Interviewer: How does a binder cover exposed hydrocarbon when charged groups, which are costly to pull away from water, lie all around it? That is the problem at this site on the replicative helicase loader/inhibitor from Priestia.

The target sequence is: MKKIEVIDLLDHLSRIYLGRFKPDERTLDAWYFHLASEKKDEIFNNLKAYVAINKFPPVVSDLLSNQSNLRYFDFDKNFSSGGLDNESKD

The starting minibinder, 90 residues long, is: SPEEVRQAAIIATRGVRRRGFSPNEAFMDVMSELEEEFELSNRELMRLYRQPGEIIRAAVEGPEPAASERAREVARRVIRRIARARAARQ

Predicted structure:
Amino acid sequence: MKKIEVIDLLDHLSRIYLGRFKPDERTLDAWYFHLASEKKDEIFNNLKAYVAINKFPPVVSDLLSNQSNLRYFDFDKNFSSGGLDNESKD
Amino acid sequence: SPEEVRQAAIIATRGVRRRGFSPNEAFMDVMSELEEEFELSNRELMRLYRQPGEIIRAAVEGPEPAASERAREVARRVIRRIARARAARQ
Repeated sequence: MKKIEVIDLLDHLSRIYLGRFKPDERTLDAWYFHLASEKKDEIFNNLKAYVAINKFPPVVSDLLSNQSNLRYFDFDKNFSSGGLDNESKD
Repeated sequence: SPEEVRQAAIIATRGVRRRGFSPNEAFMDVMSELEEEFELSNRELMRLYRQPGEIIRAAVEGPEPAASERAREVARRVIRRIARARAARQ
């Protein structure tokens, strides 16, 4: 993501969570550090899904969760698919 | 100066929009280029971002604003760079 796109994201959150999310230049630094390598469309889609059901502002990791292939290896997901000892799932 | 950056933003957004970009696309691309051209801090970039309706409206509706020679030169350079980058992506 470009820095200006991260600014747009933070502005959206401040408008949605009025009074509860107040980003400044230090917020931009921290979020851009994590979002610079991400795809804009994926992050804004994740934003849309998050704000539809959550009363509290996200941390940056809440917007990354849909991109991680490691989510198949999240403990909750692996537990439902037969446990972690099935590393043979290759 | 802050006023030169604003002048360059209006002129460049107008010029990019005239090349078939939507007003929002033009503004976002221009802002990204102006960060580098003026070496804007995160605080300065975020402050300028808060004026998108004002800048877009001035670019769409108004005559070319009075501007310093530097603001005009930066704006011309930004317009050429954005137009070239779009052509390379298509």

Designer: The binder's second and third helices meet target Ile4, Ile7 and Leu28, among charged neighbours such as Lys3, Asp8, Glu25 and Asp29. All the structures and binding effects described here are computed predictions rather than measurements. Each variant is built from the best design so far, the incumbent, and compared with it.

Interviewer: What does binder Met46 to Ile do?

Designer: It is predicted to be harmful. Methionine lies against target Ile7, Asp24, Glu25 and Leu28. A shorter, branched side chain may fit less well, but the variant has no reliable pose to confirm that.

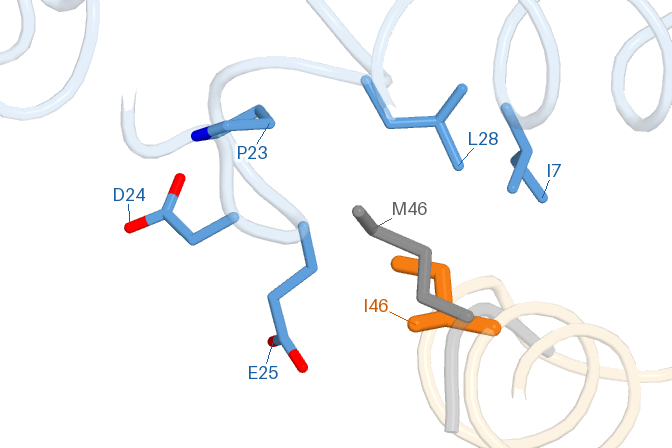
Met46 to Ile near target Ile7, Asp24, Glu25 and Leu28, with the old side chain gray, the new orange and target residues blue. Each close-up shows one of several predicted models, with close polar atoms joined by dashes; a bond that most other predictions lack is treated as absent in the text.

Interviewer: And binder Asn42 to Asp with Leu45 to Lys?

Designer: The modelled interface deteriorates sharply, and the binder's placement becomes uncertain. In the incumbent, Asn42 hydrogen-bonds to target Lys3 and Asp29, while Leu45 touches Lys3 and Ile7. Either swap could bring like charges together, so neither can be singled out.

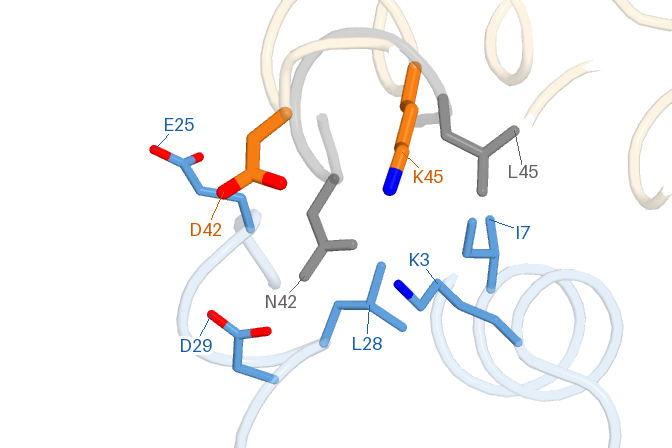
Asn42 to Asp and Leu45 to Lys, overlaid on the incumbent's pose near target Lys3, Ile7 and Asp29.

Interviewer: What about binder Tyr49 to Asp?

Designer: That is expected to reduce affinity greatly. Tyrosine spans target Ile4, Ile7, Asp8 and Asp11, hydrogen-bonding to Asp8. No dependable pose emerges, presumably because aspartate removes the ring and puts negative charge beside acids.

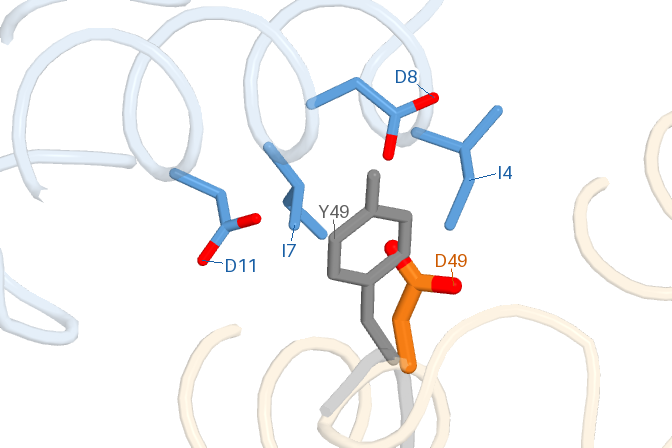
Tyr49 to Asp beside target Ile4, Ile7, Asp8 and Asp11.

Interviewer: How does binder Met31 to Ile fare with Leu45 to Tyr?

Designer: The pair is predicted to be very harmful. Met31 covers target Ile4, and Leu45 meets Lys3 and Ile7. New branching or bulk might spoil that fit, though with paired swaps and no trustworthy pose the cause stays open.

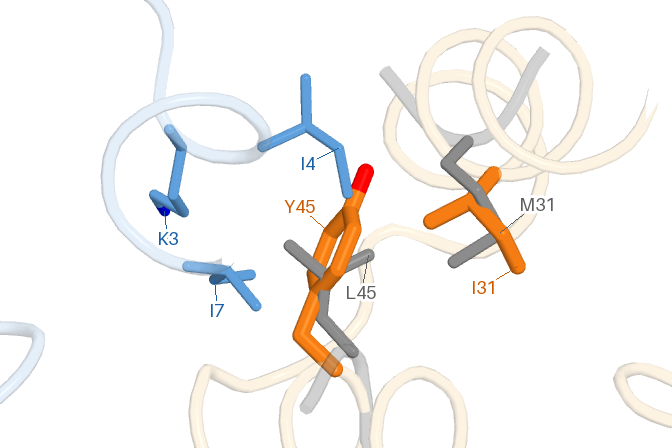
Met31 to Ile and Leu45 to Tyr near target Lys3, Ile4 and Ile7.

Interviewer: And binder Pro52 to Arg with Pro63 to Gly?

Designer: The modelled interface improves greatly. Neither proline has a lasting target contact, but Arg52, on the third helix, forms a salt bridge with target Asp8. Gly63, in a loop, gains no steady partner. The bridge is a plausible cause, as is removing a helical proline, but neither swap is tested alone. Both enter the new incumbent.

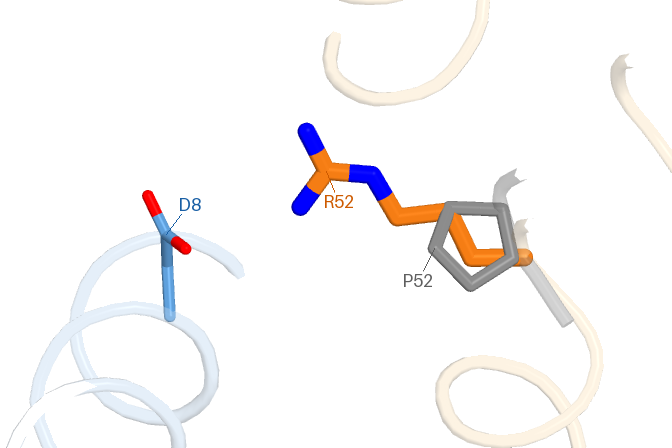
Pro52 to Arg beside target Asp8.

Interviewer: What follows from binder Asn42 to Ser?

Designer: It is predicted to be helpful and is carried forward. Asparagine here touches target Lys3, Glu25 and Leu28 but hydrogen-bonds only to Lys3. Serine gives up that packing and bonds to both Lys3 and Asp29, suggesting that a small hydroxyl suits this charged pair. Binder Tyr49 also gains a hydrogen bond to target Asp11, while binder Arg43 loses its packing against Glu25.

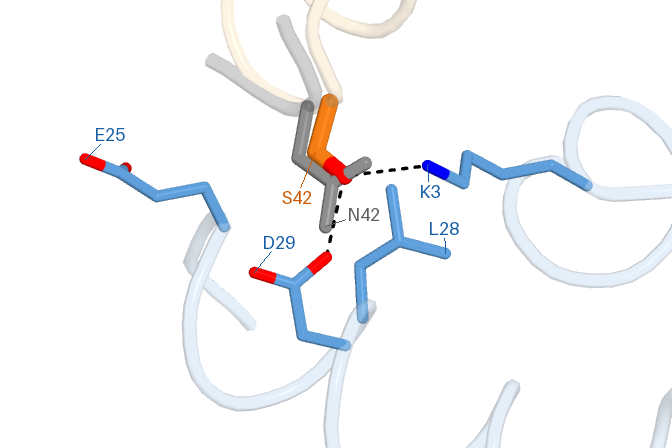
Asn42 to Ser among target Lys3, Glu25, Leu28 and Asp29.

Interviewer: What of binder Met46 to Leu with Tyr49 to His?

Designer: Together they are expected to reduce affinity substantially. Leucine no longer reaches target Glu25. Histidine keeps the hydrogen bond to Asp8 but loses the packing there and the bond to Asp11. Shorter reach at either position could be responsible.

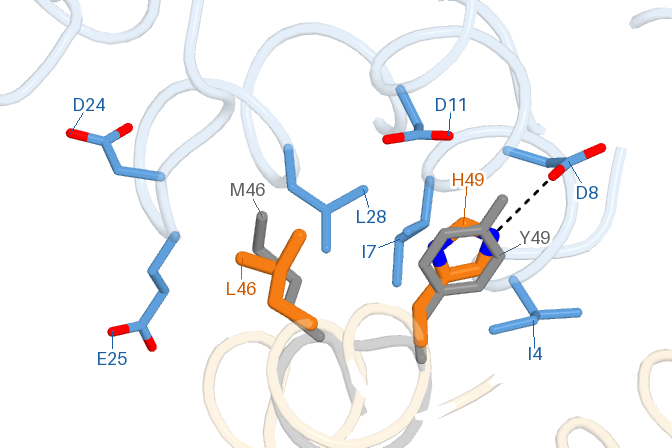
Met46 to Leu and Tyr49 to His near target Ile7, Asp8, Asp11 and Glu25.

Interviewer: And binder Leu45 to Pro?

Designer: The modelled interface deteriorates severely. The incumbent's leucine rests on target Lys3, Ile4 and Ile7, whereas proline only grazes the isoleucines and may distort its helix. Despite new contacts around target Lys2, Lys3 loses its salt bridge to binder Glu35 and its hydrogen bond to Ser42.

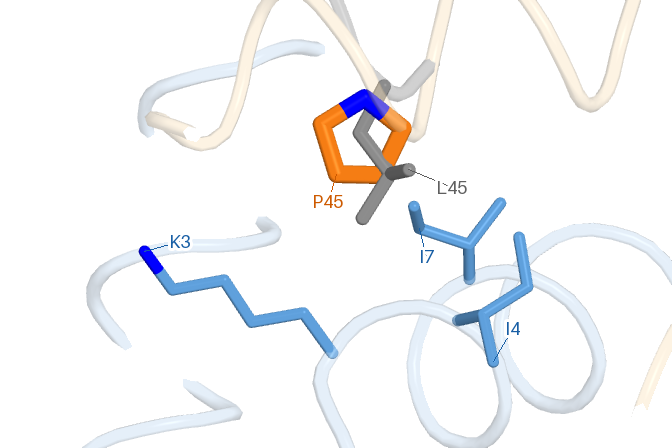
Leu45 to Pro beside target Lys3, Ile4 and Ile7.

Interviewer: How about binder Ser42 to Asp with Tyr49 to Phe?

Designer: This variant is predicted to be harmful. Asp42 forms a salt bridge with target Lys3 but sits near negatively charged Asp29. Phenylalanine preserves the ring's packing without the hydrogen bonds to Asp8 and Asp11. A new bridge from binder Arg52 to target Asp11 apparently cannot compensate.

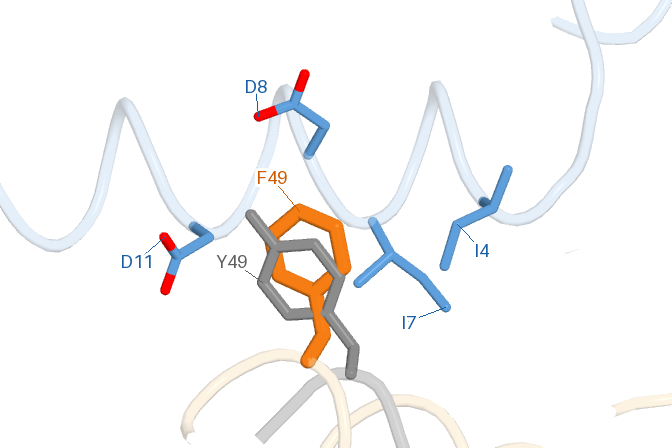
Tyr49 to Phe beside target Ile4, Ile7, Asp8 and Asp11.

Interviewer: What does binder Tyr49 to Asn do?

Designer: A large reduction in affinity is expected. Asparagine touches only target Ile7 and makes neither of tyrosine's hydrogen bonds. Polarity without the ring's reach seems insufficient.

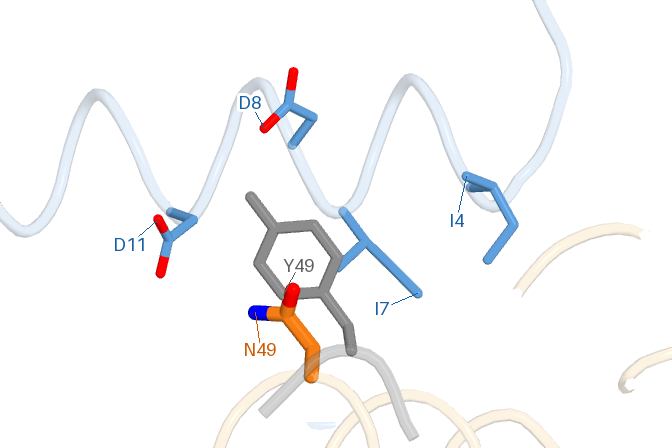
Tyr49 to Asn beside target Ile4, Ile7, Asp8 and Asp11.

Interviewer: And binder Ser42 to Asp alone?

Designer: The modelled interface deteriorates. Aspartate again replaces serine's hydrogen bonds with a bridge to target Lys3 and packing against Lys3 and Leu28. Repulsion from Asp29 probably outweighs those gains. This swap could explain the earlier paired result, leaving the effect of Phe49 unsettled.

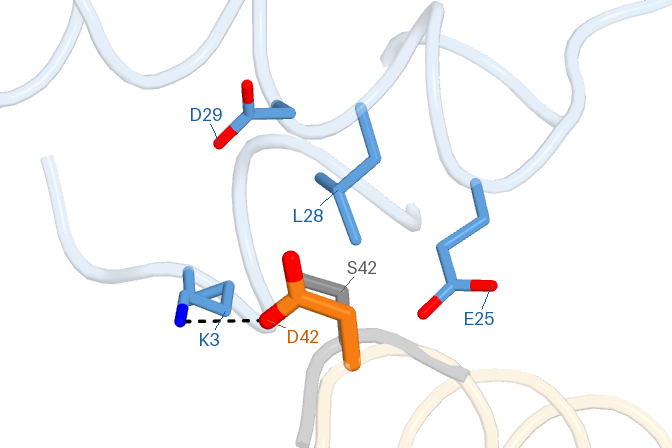
Ser42 to Asp among target Lys3, Glu25, Leu28 and Asp29.

Interviewer: What happens with binder Met28 to Trp?

Designer: It is predicted to be very harmful. Both side chains reach from the second helix to target Ile4, Glu5 and Asp8, so the contacts do not explain why. The rigid, bulky ring may simply fit poorly.

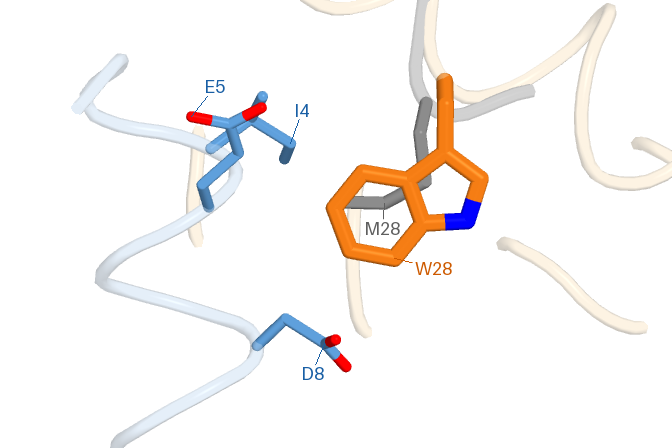
Met28 to Trp beside target Ile4, Glu5 and Asp8.

Interviewer: And binder Leu45 to Met with Val60 to Glu?

Designer: The pair is predicted to be harmless but brings no gain, so the incumbent stays. Methionine keeps target Ile4 while losing Lys3 and Ile7, and position 60 has no steady contact either way. Binder Arg43 regains packing against target Glu25, though whether that compensates is unclear.

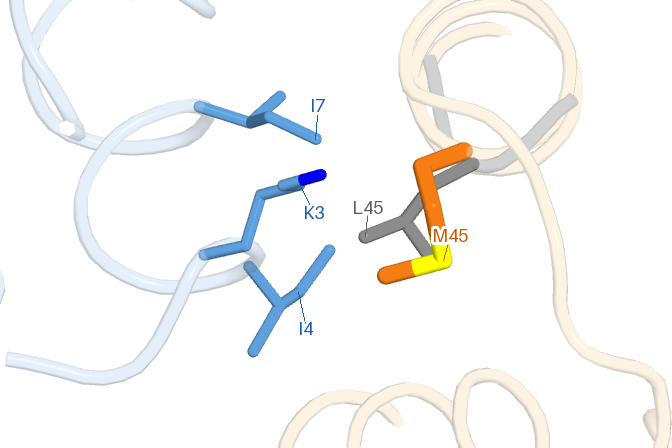
Leu45 to Met beside target Lys3, Ile4 and Ile7.

Interviewer: What about binder Ser32 to Lys with Arg43 to Tyr?

Designer: They are expected to reduce affinity. Serine only brushes target Lys2 and Ile4, whereas lysine lies against both and forms a salt bridge with Glu5. However, Tyr43 touches target Glu25 without arginine's bridge. Binder Glu35 also loses its bridge to Lys3, and Leu45 leaves both isoleucines. The losses seem to dominate, whichever swap causes them.

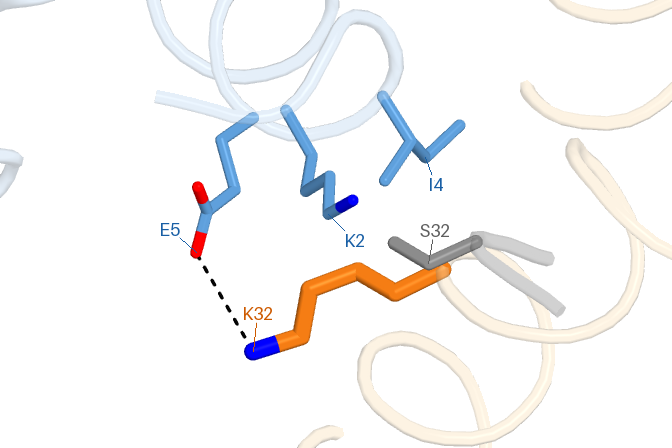
Ser32 to Lys near target Lys2, Ile4 and Glu5.

Interviewer: And binder Glu3 to Ala?

Designer: The modelled interface is essentially unchanged, and the swap is not kept. Neither side chain at this first-helix position steadily contacts the target.

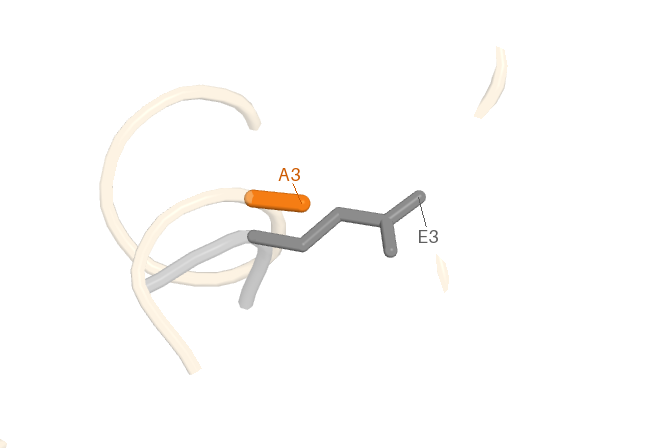
Glu3 to Ala, with no target residue close enough to draw.

Interviewer: How does binder Leu45 to Ile fare?

Designer: It is predicted to be harmful. Isoleucine keeps target Lys3 and Ile4 but misses Ile7, while binder Glu35 trades its Lys3 salt bridge for hydrogen bonds to the target backbone. Since the tolerated methionine variant also misses Ile7, branching near the backbone may be the real difficulty.

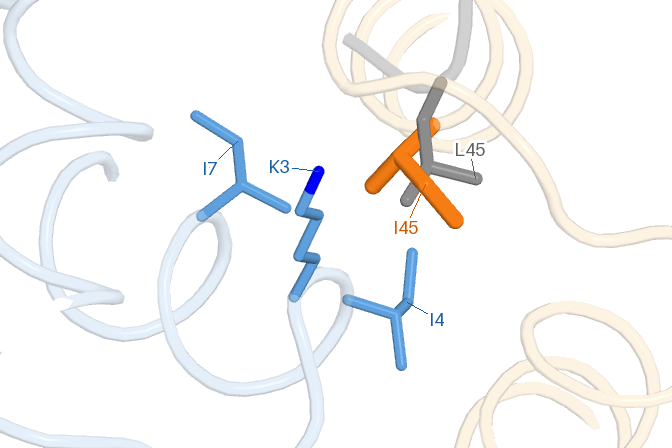
Leu45 to Ile beside target Lys3, Ile4 and Ile7.

Interviewer: And binder Ser42 to Gln?

Designer: The modelled interface deteriorates sharply. Glutamine lies against target Lys3, Glu25 and Leu28 and still hydrogen-bonds to Asp29, but no longer to Lys3. Binder Glu35 loses its hold on Lys3 too, suggesting that the longer side chain disturbs that lysine.

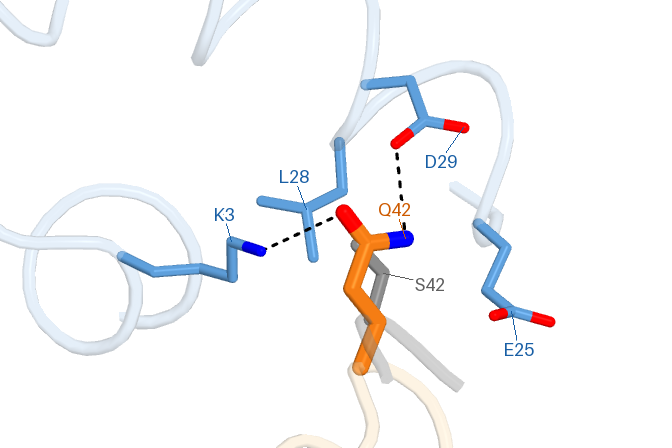
Ser42 to Gln among target Lys3, Glu25, Leu28 and Asp29.

Interviewer: Which design is best overall?

Designer: The incumbent carrying Asn42 to Ser, Pro52 to Arg and Pro63 to Gly. Its interface is confidently modelled, and together the swaps are expected to enhance affinity greatly over the start.

Its sequence is: SPEEVRQAAIIATRGVRRRGFSPNEAFMDVMSELEEEFELSSRELMRLYRQRGEIIRAAVEGGEPAASERAREVARRVIRRIARARAARQ

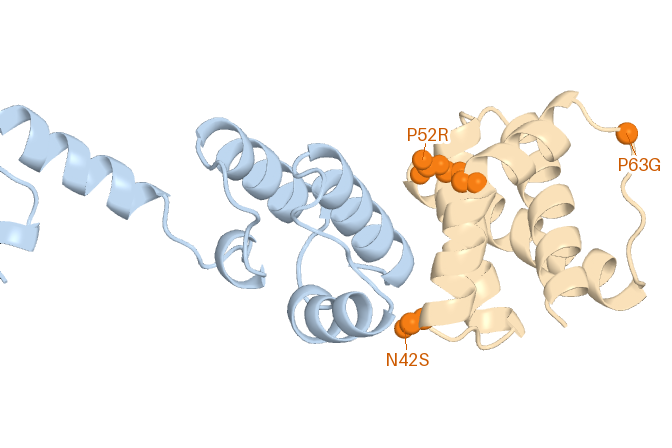
The final complex, with the target pale blue, the binder pale orange and side chains that differ from the start as orange spheres.

Interviewer: So what does this target want from a binder?

Designer: The predictions favor closely fitted hydrophobic cover for target Ile4, Ile7 and Leu28, supplied by binder Met28, Met31, Leu45 and Met46. Binder Tyr49 adds a broad ring, with a hydroxyl that reaches target Asp8 and Asp11. Around that core, they favor a small, neutral hydrogen-bonding residue at binder position 42, and complementary charges: binder Glu35, Arg43 and Arg52 facing target Lys3, Glu25 and Asp8, respectively.

On the binder, they disfavor tryptophan at 28, an acid or a long amide at 42, proline at 45, isoleucine at 45 or 46, and small polar residues at 49. They also suggest judging any new salt bridge by its neighbouring charges and by the contacts lost along with it.